# Designing a minibinder for a basic patch on a MarR family regulator

How do you hold on to a protein surface crowded with positive charge? On this MarR family transcriptional regulator, arginines and lysines surround a few nonpolar side chains. Acidic groups can pair with those charges, but water competes for every pairing, and a charge buried without a partner is costly.

Here is the target: MGKNKRPADIYLRFLQLAEALRGLPALPSLDPLEDRILAFIARAGQEQQRLSVRDLMAQSEFGSPAMLHTRLKSMREKGWIVLADTEDPRRKQVELSQAAWLHFDKLSKCLVQATRDK

And here is the starting binder, 94 residues long: SDEERLEEELYDLEFEFAKAKSEAAKDRIVRRLYDLFQRHGIVDMSYEEFARRFRESRDIYLGDDDADDDDEDDLAWFFAAFSLELIREARRRQ

Modelled complex:
Amino acid sequence: MGKNKRPADIYLRFLQLAEALRGLPALPSLDPLEDRILAFIARAGQEQQRLSVRDLMAQSEFGSPAMLHTRLKSMREKGWIVLADTEDPRRKQVELSQAAWLHFDKLSKCLVQATRDK
Amino acid sequence: SDEERLEEELYDLEFEFAKAKSEAAKDRIVRRLYDLFQRHGIVDMSYEEFARRFRESRDIYLGDDDADDDDEDDLAWFFAAFSLELIREARRRQ
């Protein structure tokens, strides 16, 4: 722990640690809108909130339902999200994929390491 | 509430559309969607125009064809997207 350490130093170290992961097989990148959609899905999952595709399409801040349909299909093909069955056969739930969770687990390890004094 | 009843009916139609095995069965479900949207004031067009719009949107969203296996999820997603687009248009007119 150096003198005059700034909170930003933790984040910059996180960026350095996370950069080491770029050479490993990873999920294809998302554009900024897809990142916002992913964050919304992830938050719903953390709050144990069921989230259907129709619920996502109803969020007007993500654009038109047509644009969202295209983006969700792309995110599913890239491996970031999956459709999970529920007890209602009419409703499927949008969730982060196992690969997406593993990706965030790796980033979380980088974050924890970045907070350590060495 | 009226919104909850509309949502339930839309889920039923969406599910039936995705499961329908023939184009004739799908067309009957499109007619039921039209009737539902007329009852709720969401559309003010003839059925012939509505059906044309549905068909044209389906071709754009799902592509041509390899249609050989339109995934039920893709069909349901398209149906949801089409429905919500019309609902948002109707709300913008108010």

Every structure and effect we discuss comes from computation, not measurement.

The binder's first helix faces target Arg54 and the loop carrying Pro89, Arg90 and Arg91. Its fourth helix lies across target Met57, Pro65, His69, Lys73 and Arg76, with its third helix and an acidic loop alongside. Each variant makes two replacements in the running best, so we can seldom assign an effect to just one.

## A80V/L84F

We begin in helix 4 with A80V/L84F, and predicted affinity decreases. Binder Leu84 normally rests against target Arg54, Met57 and Pro65, while Ala80 only grazes the first two. Both replacements add bulk, so crowding is plausible, but the variant has no reliable pose to inspect.

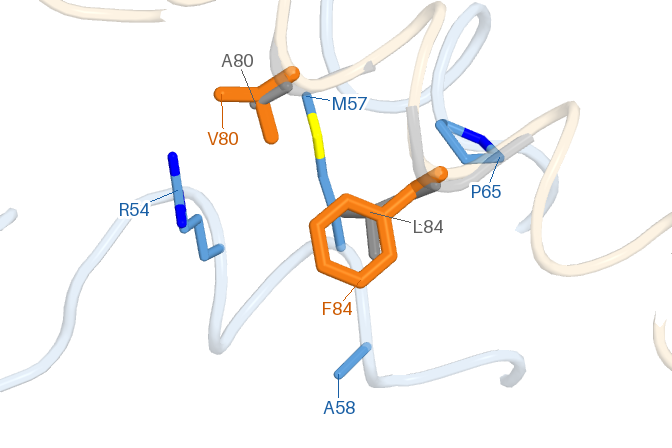
L84F and A80V beside target Arg54, Met57 and Pro65, with old side chains gray, new ones orange and target residues blue. These views use one predicted model apiece and draw its polar contacts as dashes; the description keeps to bonds found in a majority of the models.

## Y11Q/D74Q

Y11Q/D74Q, in helices 1 and 4, leaves predicted affinity about the same. Binder Gln11 gives up the tyrosine's hydrogen bond to target Ser52 and most of its packing on Arg54 and Arg91. Gln74 still touches target Lys73 but cannot keep the aspartate's salt bridges to it and Arg76. A new bridge from binder Asp68 to target Lys73 may partly compensate.

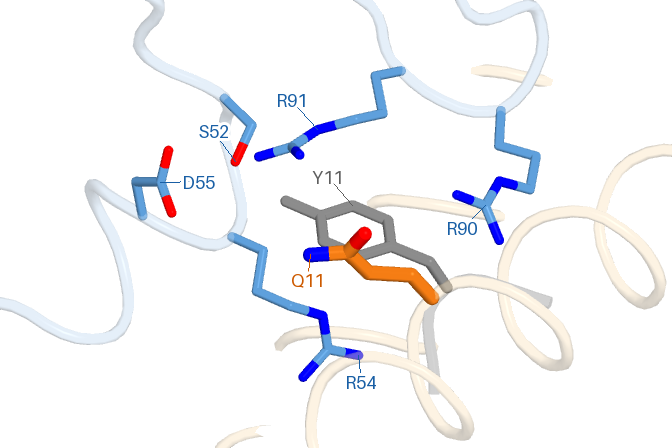
Y11Q near target Ser52, Arg54 and Arg91.

## W77D/E85D

With W77D/E85D, both in helix 4, we again see no real change in predicted affinity. Binder Trp77 covers target Val53, His69, Leu72, Lys73, Arg76 and Leu83. Aspartate trades most of that for a hydrogen bond to His69 and a salt bridge to Arg76, while binder Asp85 settles against target Pro65. The big ring, it seems, is replaceable.

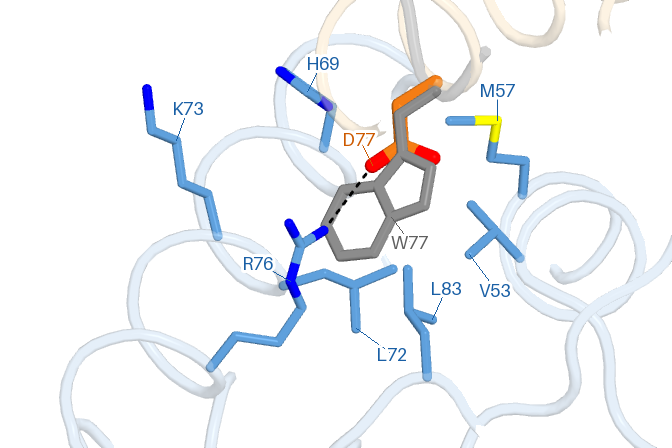
W77D among target Val53, His69, Lys73, Arg76 and Leu83.

## E8I/F15H

Moving to helix 1, E8I/F15H is expected to be a weaker binder. In the running best, binder Glu8 pairs with target Arg90 and Arg91, and Phe15 lies against Pro89 and Arg90. Isoleucine removes the charge, and histidine offers a smaller, more polar ring. Either might loosen the grip on this loop; the variant's placement is uncertain.

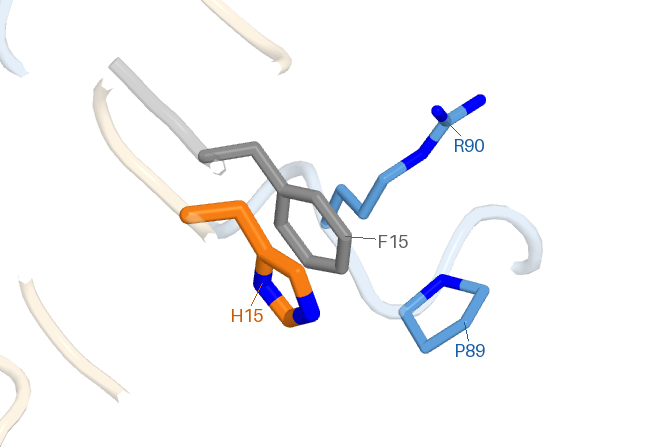
F15H beside target Pro89 and Arg90.

## D12E/D71E

D12E/D71E is computed to be unfavorable. Binder Asp12, in helix 1, forms a salt bridge with target Arg90, and Asp71, in the acidic loop, forms one with target Arg76. Glutamate keeps each charge and adds one methylene. Perhaps reach matters here, although without a dependable pose that remains a guess.

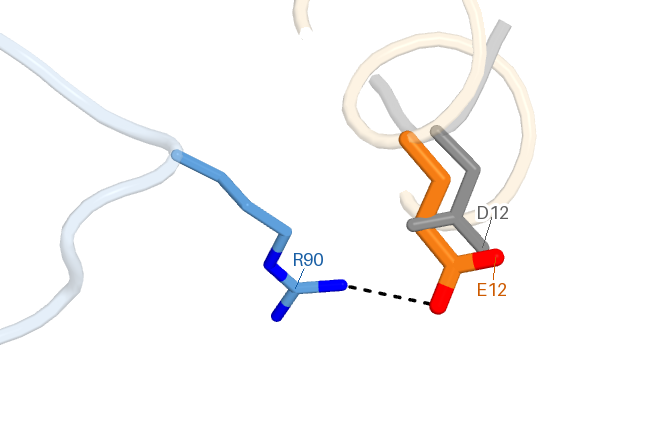
D12E next to target Arg90.

## E14R/F15L

For the helix 1 neighbors E14R/F15L, predicted affinity decreases. Binder Glu14 ordinarily pairs with target Arg54, so arginine would put like charges together. Leucine, meanwhile, takes away the flat aromatic face that meets target Pro89 and Arg90. Both are reasonable suspects, and no convincing complex emerges to separate them.

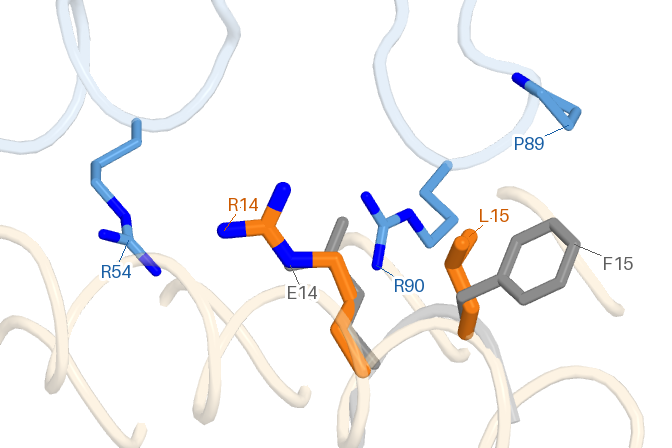
E14R and F15L with target Arg54, Pro89 and Arg90.

## F79L/E85A

F79L/E85A is computed to be roughly neutral. Both helix 4 positions are peripheral in this design: binder Phe79 brushes target Arg54, and Glu85 skims Ser64, Pro65 and Ala66. Leucine makes no lasting contact and alanine only grazes Pro65, so there is probably little to lose.

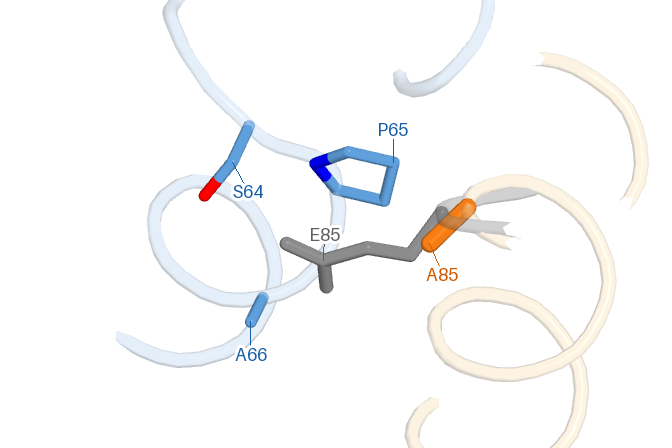
E85A near target Ser64, Pro65 and Ala66.

## F15R/W77D

Combine F15R with W77D, and we get a weaker predicted binder. Arginine at binder position 15 would bring positive charge up to target Arg90, and aspartate removes the tryptophan's broad packing in helix 4. The pose is unresolved, but since W77D was tolerated with E85D, suspicion falls mainly on F15R.

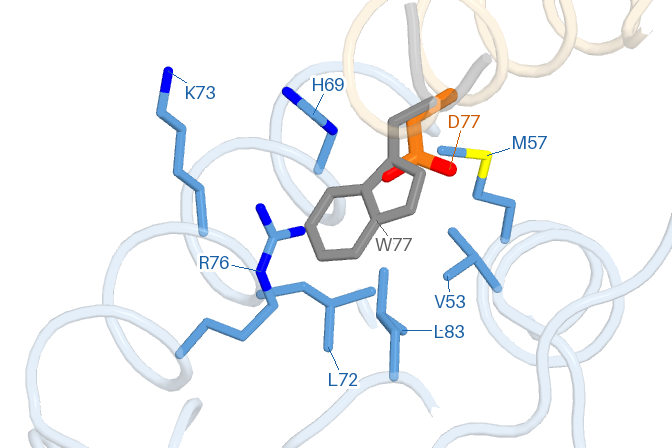
W77D with target Val53, His69, Leu72, Arg76 and Leu83.

## F15I/A80V

F15I/A80V lowers predicted affinity, and the binder finds no clear placement. Isoleucine is hydrophobic, but cannot copy the flat surface that binder Phe15 presents to target Pro89 and Arg90. Valine adds branching near target Arg54 and Met57. Both positions have appeared in unfavorable pairs before, so either could be responsible.

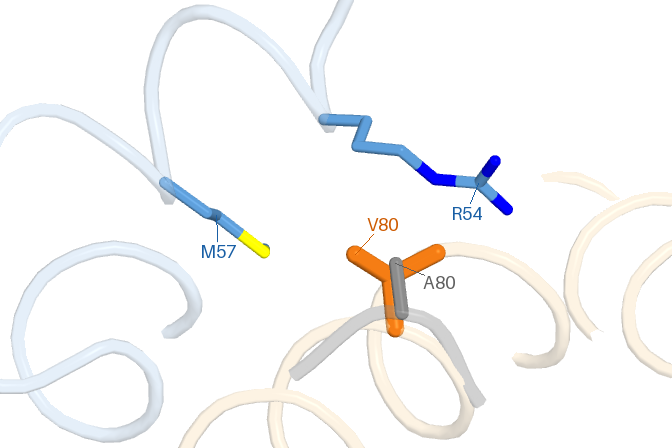
A80V facing target Arg54 and Met57.

## E7N/W77S

With E7N/W77S, predicted affinity increases greatly. Binder Glu7, in helix 1, sits near target Asp55, an acid on this otherwise basic surface. Asparagine removes that like-charge pairing and makes no persistent contact. Binder Ser77 replaces the tryptophan's packing with a hydrogen bond to target His69, and the backbone of binder Tyr61 now bonds to that histidine too.

Less repulsion, an easier fit around the histidine, or both could explain the gain. This variant becomes the running best.

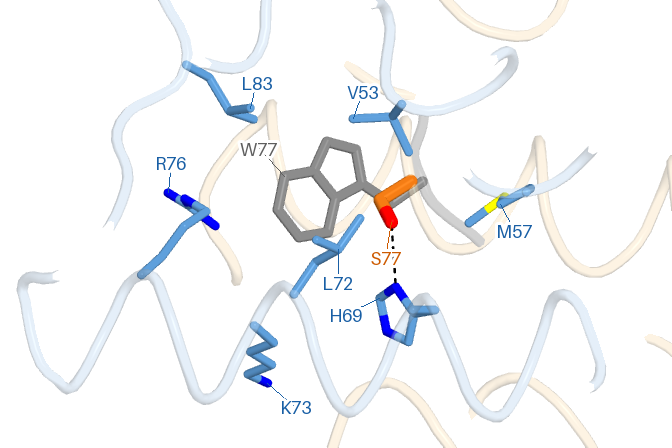
W77S among target Val53, His69, Lys73 and Arg76.

## Y11F/S77D

Y11F/S77D is expected to be a much weaker binder. Binder Tyr11, now lying against target Arg54, Arg90 and Arg91, loses its hydroxyl, and a charge replaces the serine that bonds to target His69. No trustworthy pose results. Aspartate at 77 was only level with tryptophan in an earlier pair, so it may undo a benefit of serine, though we cannot exclude Y11F.

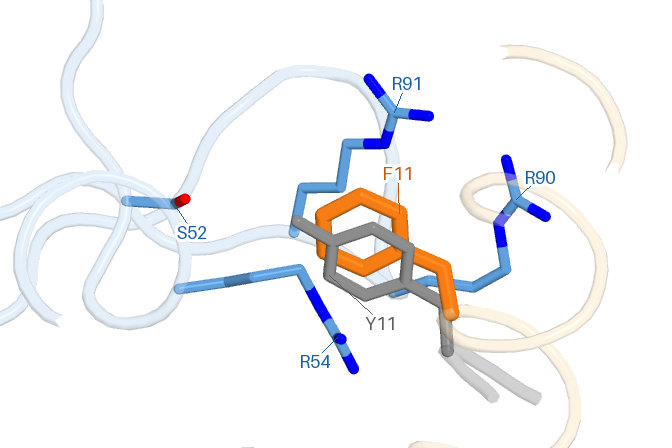
Y11F near target Ser52, Arg54, Arg90 and Arg91.

## L62H/E85D

After L62H/E85D, predicted affinity holds steady. Binder position 62, in helix 3, only skirts the site with either side chain. Asp85 preserves what Glu85 does in the running best, touching target Pro65 and bonding to the backbone of Ala66. The backbone bond from binder Tyr61 to target His69 disappears, suggesting that it is not essential.

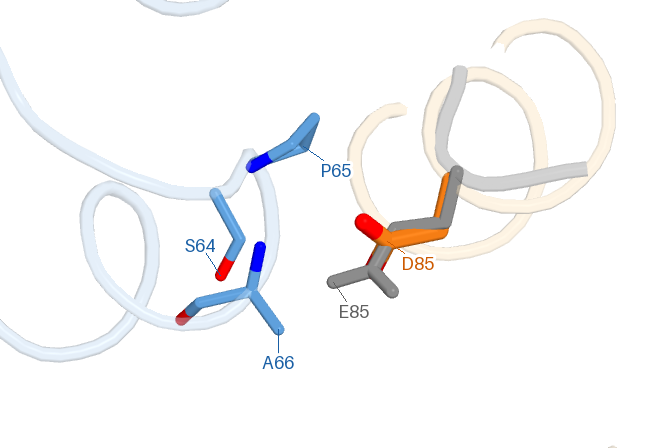
E85D beside target Pro65 and Ala66.

## Y61M/R88F

Y61M/R88F, in helices 3 and 4, is computed to be favorable. Binder Met61 keeps the tyrosine's contact with target Ala66 and its backbone bond to His69, and adds packing against that histidine. Binder Phe88 gives up the arginine's hydrogen bond to the backbone of target Met57 but stays on Pro65.

A flexible methionine may fit more snugly, and an aromatic ring suits proline while shedding positive charge near a basic target. We carry both replacements into the new running best.

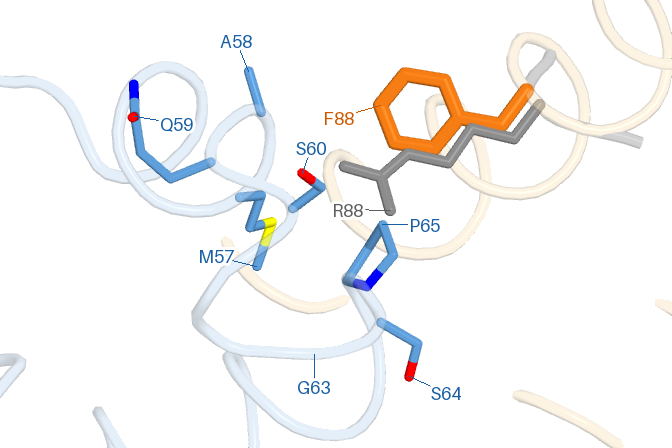
R88F near target Met57, Ser60 and Pro65.

## L10D/A81W

Predicted affinity for L10D/A81W decreases sharply. Yet binder Asp10, in helix 1, gains a salt bridge to target Arg54, which leucine hardly reached. Binder Trp81, in helix 4, adds target Ala66 to alanine's contacts with Met57 and Pro65.

Look elsewhere, though. Binder Asp12 gains a bridge to target Arg91, but binder Glu8 and Asp73 lose theirs to target Arg90 and Arg76, respectively. The tryptophan may be wedging the interface out of register.

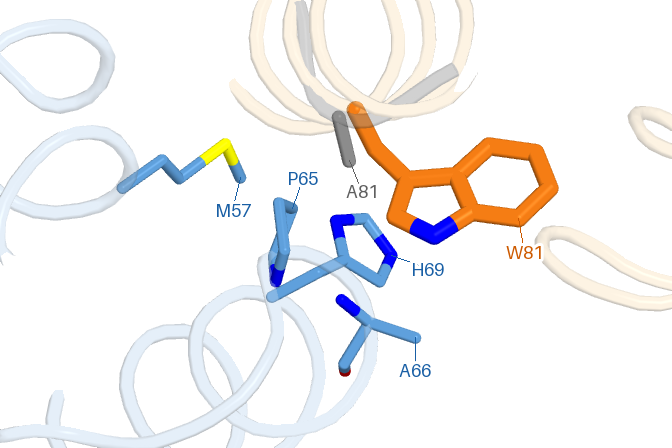
A81W with target Met57, Pro65 and Ala66.

## Y11D/F15Y

Back in helix 1, Y11D/F15Y makes little difference to predicted affinity. Binder Asp11 exchanges the tyrosine's hydrogen bond to target Ser52 for salt bridges with Arg54 and Arg91. Binder Tyr15 lies on target Pro89 and Arg90 just as phenylalanine does, consistent with a preference for a six-membered aromatic ring. The running best stays as it is.

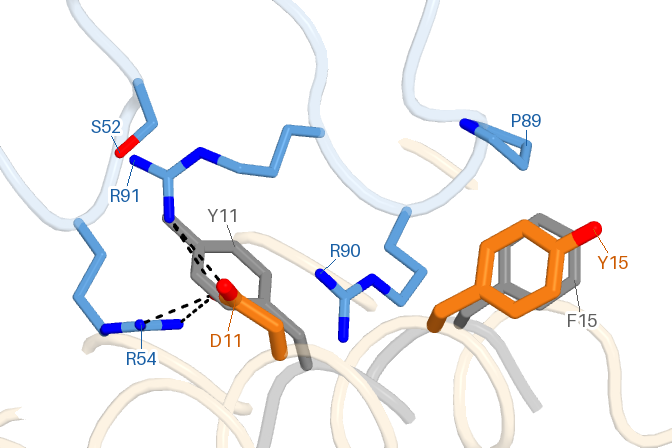
Y11D and F15Y with target Ser52, Arg54, Pro89, Arg90 and Arg91.

## E8M/S77T

E8M/S77T gives a decrease in predicted affinity. Binder Met8 loses both of the glutamate's salt bridges, to target Arg90 and Arg91, and finds no stable substitute. Binder Thr77 keeps the hydrogen bond to target His69 and adds contact with Val53, although binder Met61 loses its backbone bond to the histidine. The missing charge is the simpler explanation, but threonine may contribute.

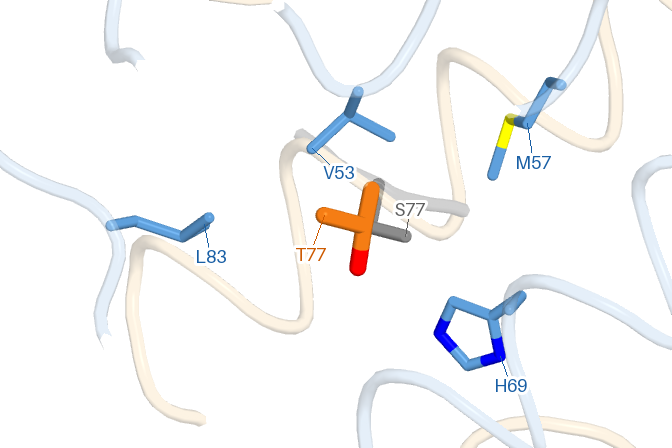
S77T among target Val53, Met57 and His69.

## M61F/L84A

M61F/L84A is computed to be strongly unfavorable, with no credible bound arrangement. Phenylalanine puts a rigid ring where binder Met61 meets target Ala66 and His69. Alanine removes most of the side chain with which binder Leu84 covers target Arg54, Met57 and Pro65. Since tyrosine was workable at 61, I lean toward the lost leucine as the cause.

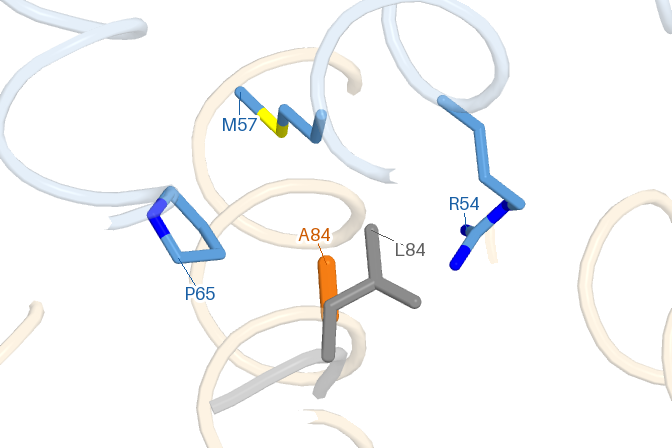
L84A facing target Arg54, Met57 and Pro65.

## E14M/E85R

With E14M/E85R, we expect a far weaker binder. Methionine cannot maintain the salt bridge from binder Glu14 to target Arg54. Arginine reverses the charge at binder position 85, beside target Pro65 and Ala66. The pose is too uncertain to say which matters more, but both make the binder less acidic toward a basic partner.

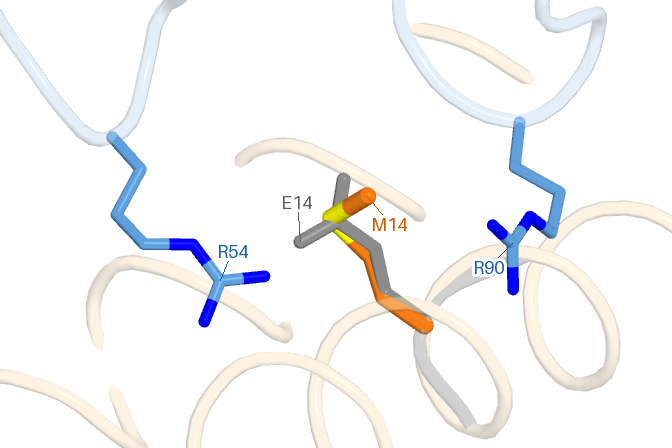
E14M near target Arg54 and Arg90, with the variant laid onto the earlier design's pose.

## E8Y/D74W

E8Y/D74W reduces predicted affinity. Binder Trp74 spreads over target His69, Leu72, Lys73, Arg76 and Leu83, at the price of the aspartate's salt bridges. Binder Tyr8 no longer holds target Arg90 or Arg91. Losing the charge at 74 was tolerated earlier, which points toward position 8, though the tryptophan's bulk could also hurt.

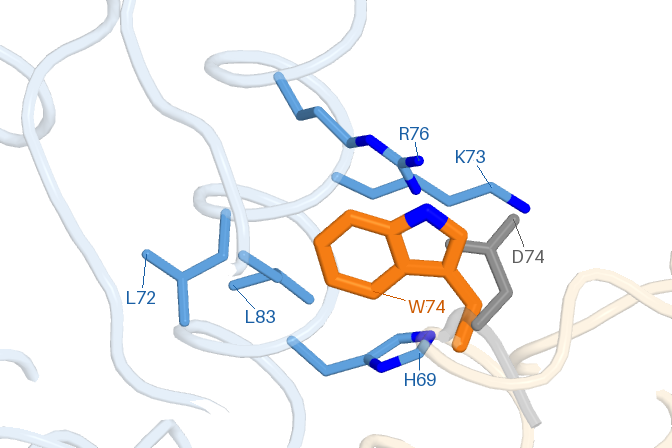
D74W among target His69, Leu72, Lys73, Arg76 and Leu83.

## What this target wants

The best design overall carries E7N/Y61M/W77S/R88F. It has a confidently modelled interface and is expected to be a much stronger binder than the start.

Its sequence is: SDEERLNEELYDLEFEFAKAKSEAAKDRIVRRLYDLFQRHGIVDMSYEEFARRFRESRDIMLGDDDADDDDEDDLASFFAAFSLELIFEARRRQ

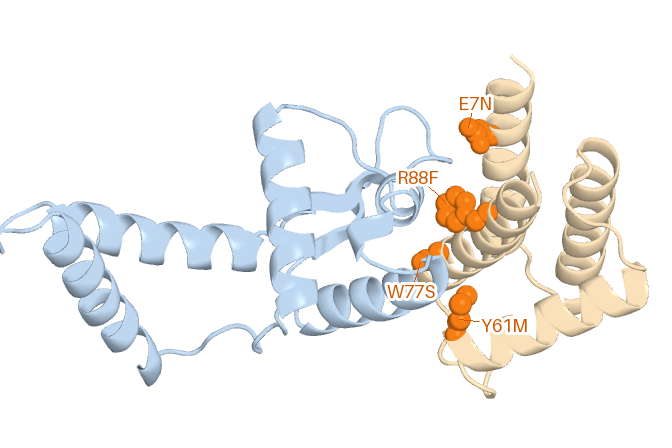
The final complex, with the target pale blue, the binder pale orange and side chains that differ from the start as orange spheres.

Remembering that every replacement came with a partner, what do the predictions favor? First, acids placed against the target's basic residues: binder Glu8 and Asp12 at the arginine loop, Glu14 at target Arg54, and binder Asp71, Asp73 and Asp74 around target Lys73, Arg76 and Lys92. Every variant that replaces binder Glu8 or Glu14 has lower predicted affinity, whereas Asp74 can give way to glutamine.

Second, they favor packing of the right size: phenylalanine or tyrosine at binder position 15 against target Pro89, and binder Ala80, Ala81 and Leu84 near target Met57. Binder Met61 and Phe88, adopted together, rest on the neighboring target Ala66 and Pro65.

Third, they favor a small, neutral hydrogen-bonding residue at binder position 77, facing target His69, together with a neutral position 7 near target Asp55. Binder positions 11 and 85 accept several side chains.

The predictions argue against arginine at binder positions 14, 15 and 85, extra bulk at 80 and 81, and resizing 84. They also caution against judging by contact area alone, since the largest gain comes in a variant that gives up a well-packed tryptophan.